Client: The target is an HTH-type transcriptional regulator from an unclassified Methanothrix, possibly just one domain: MRDHEVFAEEQVREYMINACVQSARIAGYSDAVGVLRGVIMLALEPISMDDLVETTGYSKSTISSNMNLLETLGLVMRIVTPGDKKYRYLPVTDADTLRRAIMNRVKVEIHLLLQALEISEKTLVDANFPELEALQDRIVRMETFYRKAEQAIDLMERYDTDQLIALLKGSCND

The starting nanobody, numbered sequentially along its chain, is: EVQLVESGGGVVQPGGSLRLSCVASRISLSISAMAWYRQTPGNQRDWLATISVDGSTNYADSVKGRFTVSRDNAKNTVYLQMNSLRPEDTALYYCRDKLYGYWGQGTLVTVSS

Structure prediction before any mutation:
């Protein structure tokens, strides 16, 4: 008969890693993204590449490419120590850092789309074809939407998460 | 509830062969490296072999060339093929998932004439 205490640490690893794997799958990423995130999220000290190989059984190549992705997503941080040849990794564990990383990716997309819409609007100034007015209307509506989205993100970035929550709770009482 | 269940142990003569199986429930082995260990009375568990997620394998020197680890993810099962068995291979054999850290209950292998 198993002692519940004997398996508690393993169960925590199971719950957290499986949640990260499911989250990665929903977002369209590999299982390796989820596994690596989950392992690092539970790490109490910076984790090395060799530790990740030992724990996960993935190759260094697989770990390296997925860690680059996780860094880009703002979910892990890479630590480099002068004189140490090995990278170490830490989870991003505070809500403001995570929110800022997510918002920044959205802002980059918005900027790229607004640039394209602006160029498209200018290109159509002297154009003539049957669907011109409908396309121009579509472009204007999309520009309005993306500028409002950008404005909302910029306003939210003025506050840390606790301040934003407090502000919104006060506003809802109005 | 997670379980790793080993089977295939038994009594075999020196030079014989056995195939151990480790079947998992409630966890998927497809995302975990799996390892085999063995233990004799009064001693710590000795690592024998590991199979990684991509199928690559690594073996302890004491069993290299005689033991082969493999996996069948469709059956959620890991195997240990043991050939050229010796009396010193007599032990309780365990599988372990390296990702979460669960252990099986063990299966006894006895090599004697």
């Amino acid at each position: 008969m198993r002692d519940h205490e004997v398996f508690a640490e393993e169960q925590v690893r199971e719950y957290m890693i499986n949640a990260c794997v499911q989250s990665a799958r929903i977002a369209g990423y590999s299982d390796a993204v989820g596994v690596l995130r989950g392992v690092i999220m539970l790490a109490l000290e910076p984790i090395s590449m060799d530790d990740l190989v030992e724990t996960t059984g993935y190759s260094k190549s697989t770990i390296s490419s997925n860690m680059n992705l996780l860094e880009t997503l703002g979910l892990v941080m890479r630590i480099v120590t002068p004189g140490d040849k090995k990278y170490r990794y830490l989870p991003v564990t505070d809500a403001d850092t995570l929110r800022r990383a997510i918002m920044n990716r959205v802002k980059v997309e918005i900027h790229l789309l607004l640039q394209a819409l602006e160029i498209s609007e200018k290109t159509l100034v002297d154009a003539n074809f049957p669907e011109l007015e409908a396309l121009q209307d579509r472009i204007v509506r999309m520009e309005t939407f993306y500028r409002k989205a950008e404005q909302a993100i910029d306003l939210m970035e003025r506050y840390d998460t606790d301040q934003l929550i407090a502000l919104l709770k006060g506003s809802c009482n109005d | 509830e997670v379980q790793l269940v080993e089977s295939g142990g038994g009594v075999v003569q020196p030079g014989g062969s056995l195939r151990l199986s480790c079947v998992a429930s409630r966890i998927s082995l497809s995302i975990s490296a799996m390892a085999w260990y063995r233990q004799t009375p009064g001693n710590q568990r000795d690592w024998l072999a590991t199979i990684s997620v991509d199928g690559s394998t690594n073996y302890a020197d004491s069993v290299k060339g005689r033991f082969t680890v493999s996996r069948d993810n469709a059956k959620n099962t890991v195997y240990l093929q043991m050939n050229s068995l010796r009396p010193e291979d007599t032990a309780l054999y365990y599988c372990r998932d390296k990702l979460y850290g669960y252990w099986g209950q063990g299966t006894l292998v006895t090599v004697s004439s």

Where do they meet?

Consultant: At a mostly helical site. The target offers a polar stretch including Glu10, Arg13, Glu14 and Asn18, hydrophobic Ile17, Val21 and Val35, and a helix end at Glu54 leading into loop residues Gly57 and Tyr58. All structures and outcomes here are computed, and none is measured. Each design is compared with the template, the best so far.

Client: What does Y102W do in CDR3?

Consultant: It ranks lower. The binder's Tyr102 lies against the target's Phe7, Glu10, Gln11 and Glu14, hydrogen bonding to the last. Tryptophan is bulkier and lacks the hydroxyl, either of which might matter, but the model finds no reliable placement.

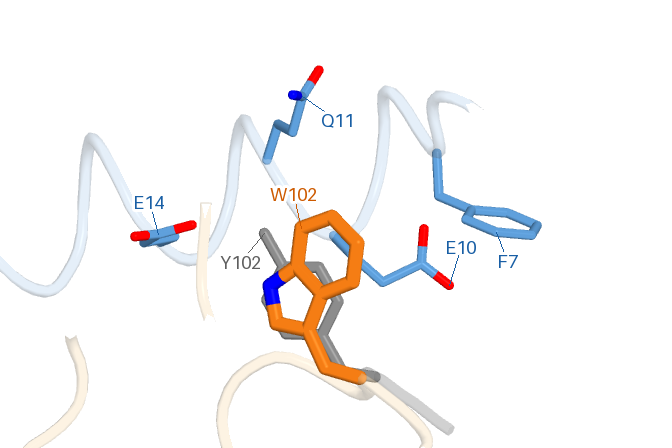
Y102W near the target's Phe7, Glu10, Gln11 and Glu14, with old side chains gray, new ones orange and target residues blue. Each close-up shows one of several predicted models, with close polar atoms joined by dashes; some don't hold up in repeat predictions, and the text doesn't count them.

Client: And Y100V with G101S?

Consultant: The modelled interaction gets weaker. The binder's Tyr100 covers the target's Arg13, Glu14 and Ile17, with hydrogen bonds to Arg13 and Asn18, while Gly101 only grazes the surface. Valine may be too short, but the pose is uncertain and the edits are inseparable.

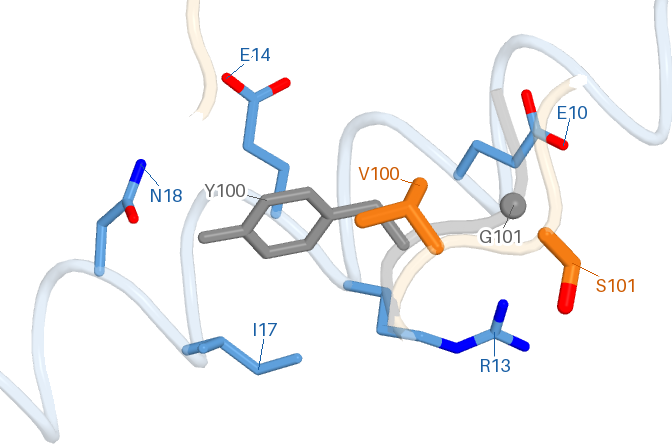
Y100V and G101S near the target's Arg13, Glu14, Ile17 and Asn18.

Client: How about I31L with Y102R?

Consultant: That pair is predicted to bind worse. Ile31, in the binder's CDR1, rests against the target's Asp31 and Val35. Arginine might seem suited to the glutamates around Tyr102, but no dependable pose emerges, and either edit could be responsible.

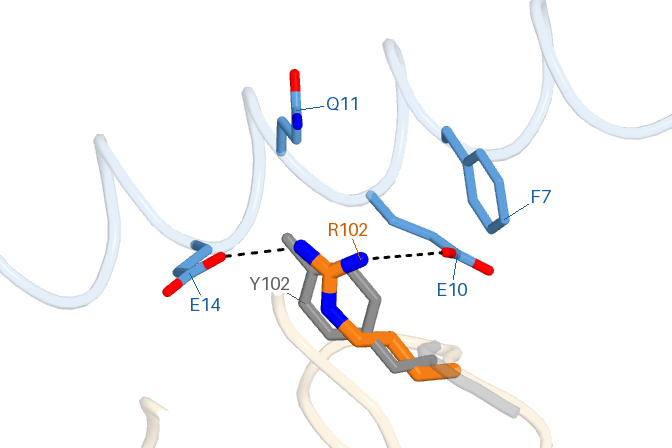
Y102R near the target's Phe7, Glu10, Gln11 and Glu14.

Client: What about Y100D?

Consultant: It is expected to be a weaker binder. The new contacts are unclear, but aspartate would take a ring away from the target's Ile17 and bring negative charge near Glu14, both plausible costs.

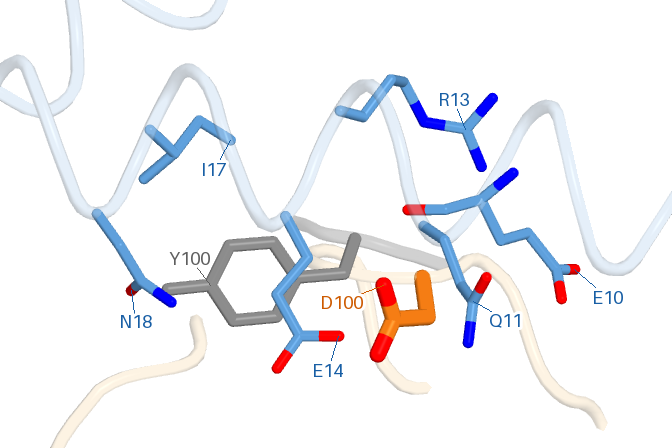
Y100D near the target's Arg13, Glu14, Ile17 and Asn18.

Client: S52L together with G101E?

Consultant: This design ranks lower. Ser52, in the binder's CDR2, sits against the target's Gly57, and Gly101 skims Glu10 and Arg13. Both replacements need more room, though without a trustworthy pose crowding is only a guess.

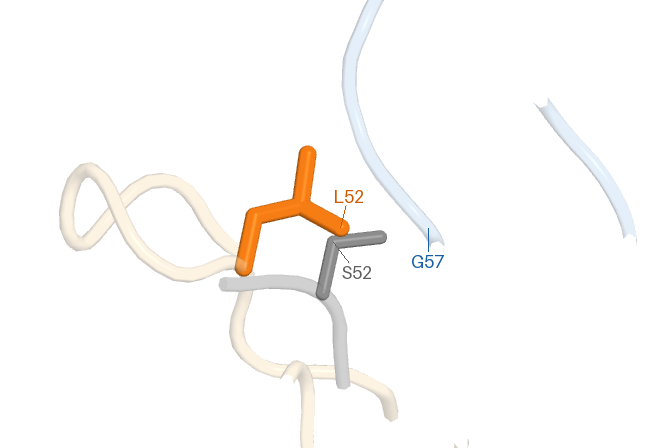
S52L near the target's Gly57.

Client: What if Y100V and Y102R are combined?

Consultant: Predicted binding is worse, and the placement is unresolved. The binder gives up both rings lying along the target's Glu14 helix, which may strip away too much contact. The starting sequence remains the template.

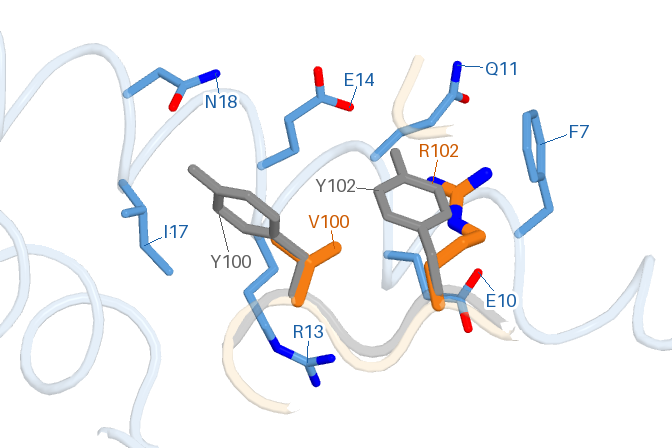
Y100V and Y102R near the target's Phe7, Glu10, Arg13, Glu14 and Ile17.

Client: What does I27N do in CDR1?

Consultant: It ranks higher and becomes the template. The binder's Ile27 leans on the target's Glu14, whereas Asn27 makes no consistent contact here, and Tyr100 stops packing against Arg13. The contacts don't explain the gain, though a polar side chain may be more comfortable near that carboxylate.

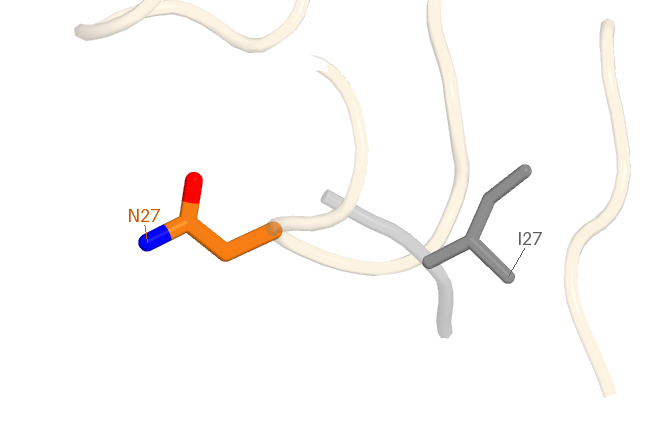
I27N, with the old binder laid onto the new pose and no target residue close enough to draw.

Client: And Y100F with G101R?

Consultant: The modelled interaction gets stronger, so both edits carry forward. The binder's Phe100 lacks tyrosine's hydrogen bonds to the target's Arg13 and Asn18 but lies against Arg13, Glu14 and Ile17. Arg101 adds contact with Arg13 despite their like charges, while Tyr102 leaves Gln11. Added packing may outweigh the losses, but neither edit can take the credit alone.

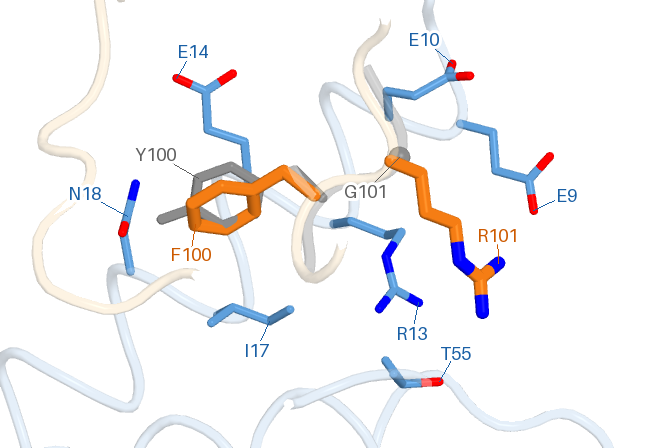
Y100F and G101R near the target's Glu10, Arg13, Glu14, Ile17 and Asn18.

Client: How do L99Y and F100W fare?

Consultant: The design is predicted to bind far worse. In the template, the binder's Leu99 nestles against the target's Ile17 and Val35, its backbone hydrogen bonded to Arg13, and Phe100 shares Ile17. Two enlarged neighbours may not fit, although the model settles on no clear arrangement.

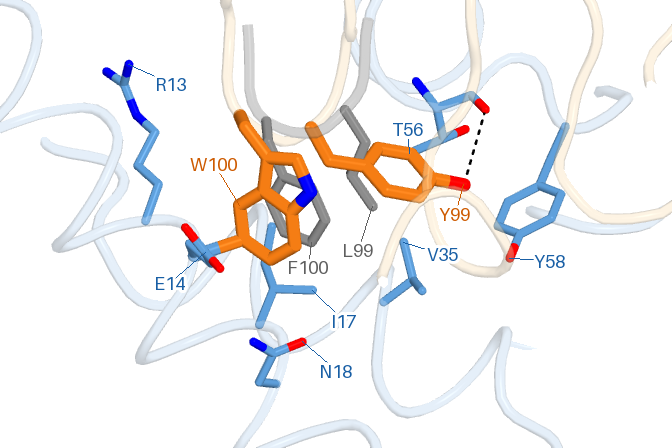
L99Y and F100W near the target's Arg13, Glu14, Ile17 and Val35.

Client: What about V53P in CDR2?

Consultant: It is expected to be a stronger binder and becomes the template. The binder's Val53 touches the target's Tyr58, while Pro53 reaches Gly57 too. Elsewhere, the binder's Ser52 gains packing against Gly57, and Ile31 against Val21. Proline restricts the backbone, so it may hold CDR2 in a shape that suits the target's loop.

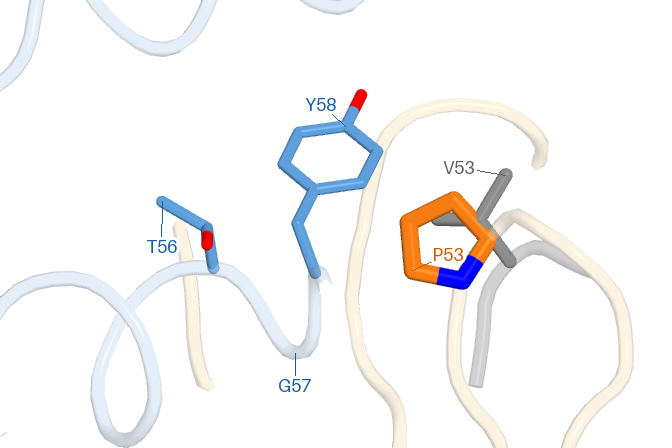
V53P near the target's Thr56, Gly57 and Tyr58.

Client: And F100S?

Consultant: It ranks lower. The binder's Phe100 covers the target's Glu14 and Ile17, but serine only brushes Glu10 and Arg13. Arg101 gains a salt bridge to the target's Glu9, apparently too little to repay the lost hydrophobic contact.

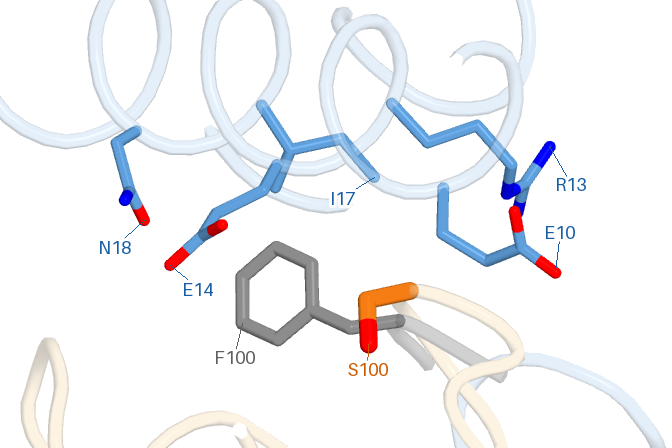
F100S near the target's Glu10, Arg13, Glu14 and Ile17.

Client: R26H along with F100L?

Consultant: The ranking is about unchanged, so the template stays. The binder's Leu100 keeps phenylalanine's contacts with the target's Glu14 and Ile17, suggesting a ring is optional. His26 touches Glu14 without Arg26's salt bridge. Asn27, which in this template hydrogen bonds to Glu14 and Asn18, loses those contacts, while Tyr102 gains the target's Phe7. Gains and losses may cancel.

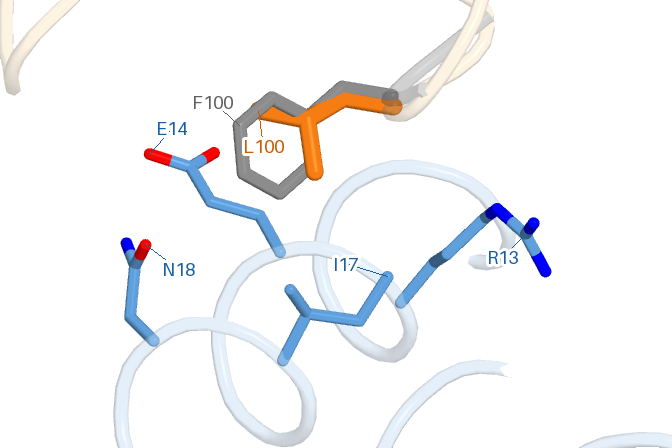
F100L near the target's Arg13, Glu14, Ile17 and Asn18.

Client: What does R101D do?

Consultant: The modelled interaction gets weaker. The binder's Arg101 lies alongside the target's Arg13, and although aspartate offers the opposite charge, it forms no lasting contact. Reach may matter more here than charge pairing.

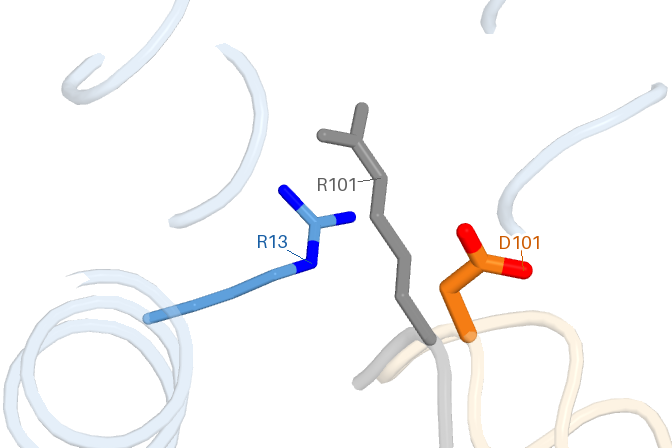
R101D near the target's Arg13.

Client: How about I31F with A33G?

Consultant: It ranks far lower. The binder's Phe31 keeps the target's Val21 and Val35 but loses Asp31. Ala33 lightly meets the target's Thr55, Thr56 and Gly57, and glycine retains only Thr56. The binder's Ser52 also loses its packing and hydrogen bond with Gly57. A bulky ring or a looser backbone could be shifting the fit.

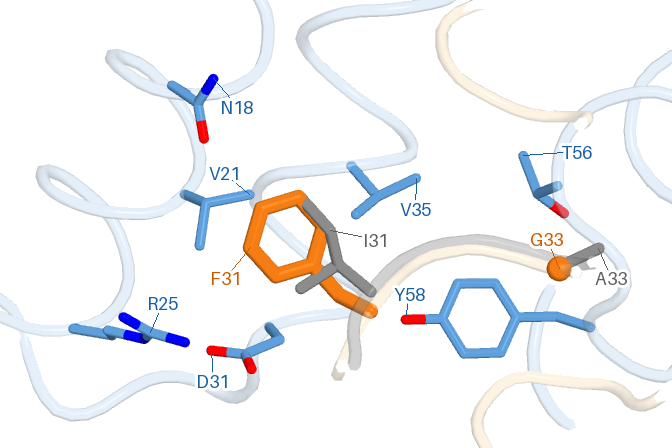
I31F and A33G near the target's Val21, Asp31, Val35 and Thr56.

Client: And S52L by itself?

Consultant: It is predicted to bind worse. Leucine still touches the target's Gly57 but cannot supply serine's hydrogen bond to that backbone. The binder's Ile31 also loses the target's Val21, and Lys98 its packing against Glu54, so the larger side chain may nudge the whole nanobody.

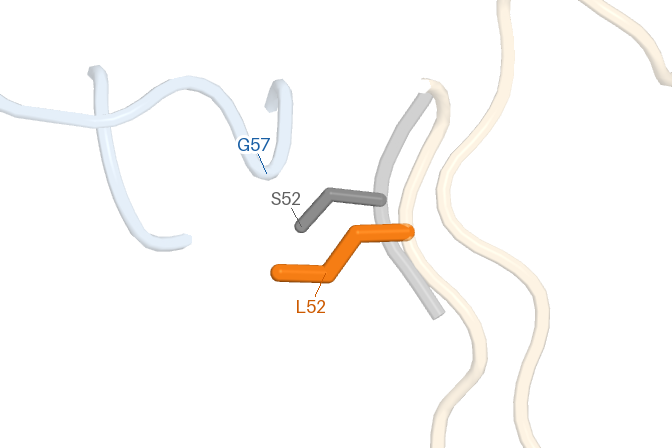
S52L near the target's Gly57.

Client: What about L99I?

Consultant: It is expected to be a far weaker binder. Isoleucine keeps leucine's backbone hydrogen bond to the target's Arg13 and its contacts with Ile17 and Val35, even adding Thr55 and Thr56. These contacts don't explain the drop. Branching closer to the backbone may suit this spot poorly.

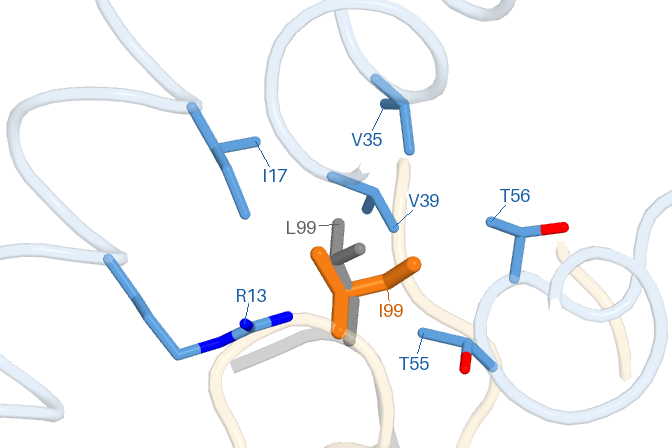
L99I near the target's Arg13, Ile17, Val35, Thr55 and Thr56.

Client: S52R combined with L99A?

Consultant: The modelled interaction gets much weaker, with no credible pose. Arginine replaces the small serine bonded to the target's Gly57, and alanine probably falls short of Ile17 and Val35. Either could account for the loss.

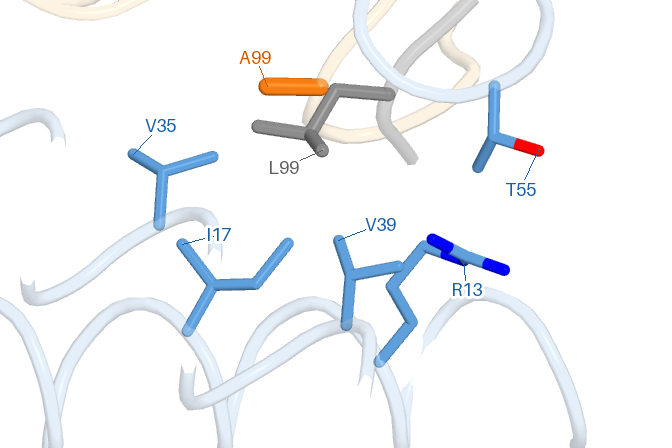
L99A near the target's Arg13, Ile17 and Val35.

Client: And P53W?

Consultant: That ranks far lower. Tryptophan keeps the target's Tyr58 but loses Gly57, and the binder's Ile31 loses Val21. This undoes gains that come with proline, suggesting that a compact, constrained residue fits better than a large ring.

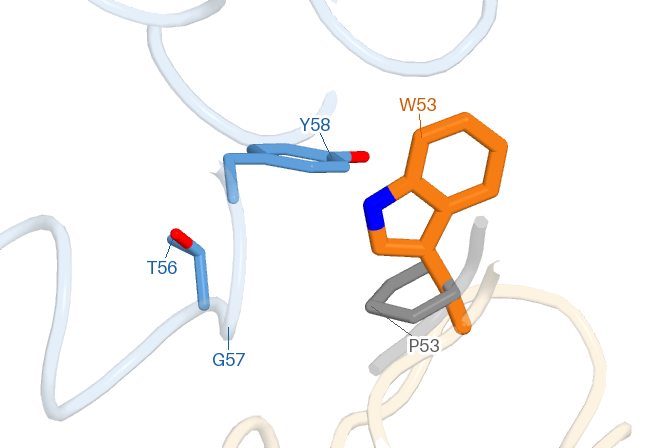
P53W near the target's Thr56, Gly57 and Tyr58.

Client: Which design is best overall?

Consultant: The one carrying I27N, V53P, Y100F and G101R. It ranks far higher than the start, with a moderately confident predicted interface. Its sequence is: EVQLVESGGGVVQPGGSLRLSCVASRNSLSISAMAWYRQTPGNQRDWLATISPDGSTNYADSVKGRFTVSRDNAKNTVYLQMNSLRPEDTALYYCRDKLFRYWGQGTLVTVSS

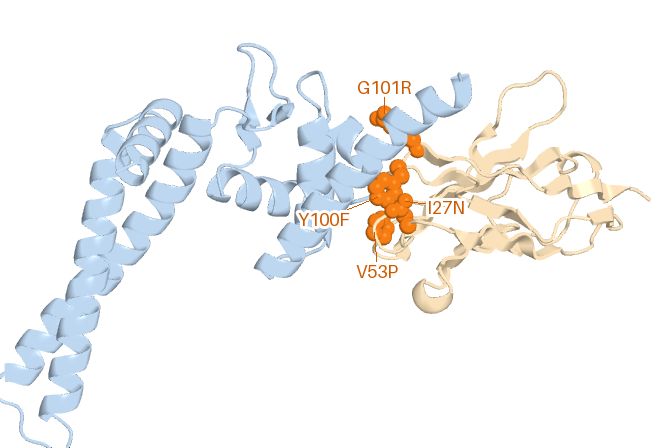
The final complex, with the target pale blue, the binder pale orange and side chains that differ from the start as orange spheres.

Client: So what does this target want from a binder?

Consultant: The predictions favor well-fitted hydrophobic side chains over the target's Ile17, Val21 and Val35. On the binder, that means Leu99, where even isoleucine costs heavily, and a sizeable hydrophobic residue at 100, phenylalanine or possibly leucine. Ile31 completes the patch, though its replacements appear only in paired edits.

Against the target's Gly57 and Tyr58, they favor a small hydrogen-bonding Ser52 and a compact Pro53. Polar partners line the rest: the binder's Arg26, Asn27 and Tyr102 meet the target's Glu14, Lys98 pairs with Glu54, and the long Arg101 lies beside Arg13.

They disfavor small polar or acidic residues at 100, aspartate at 101, extra bulk at 52 and 53, and tryptophan at 102. An added contact or a nearby opposite charge is not enough to improve predicted binding when the side chain's shape doesn't fit.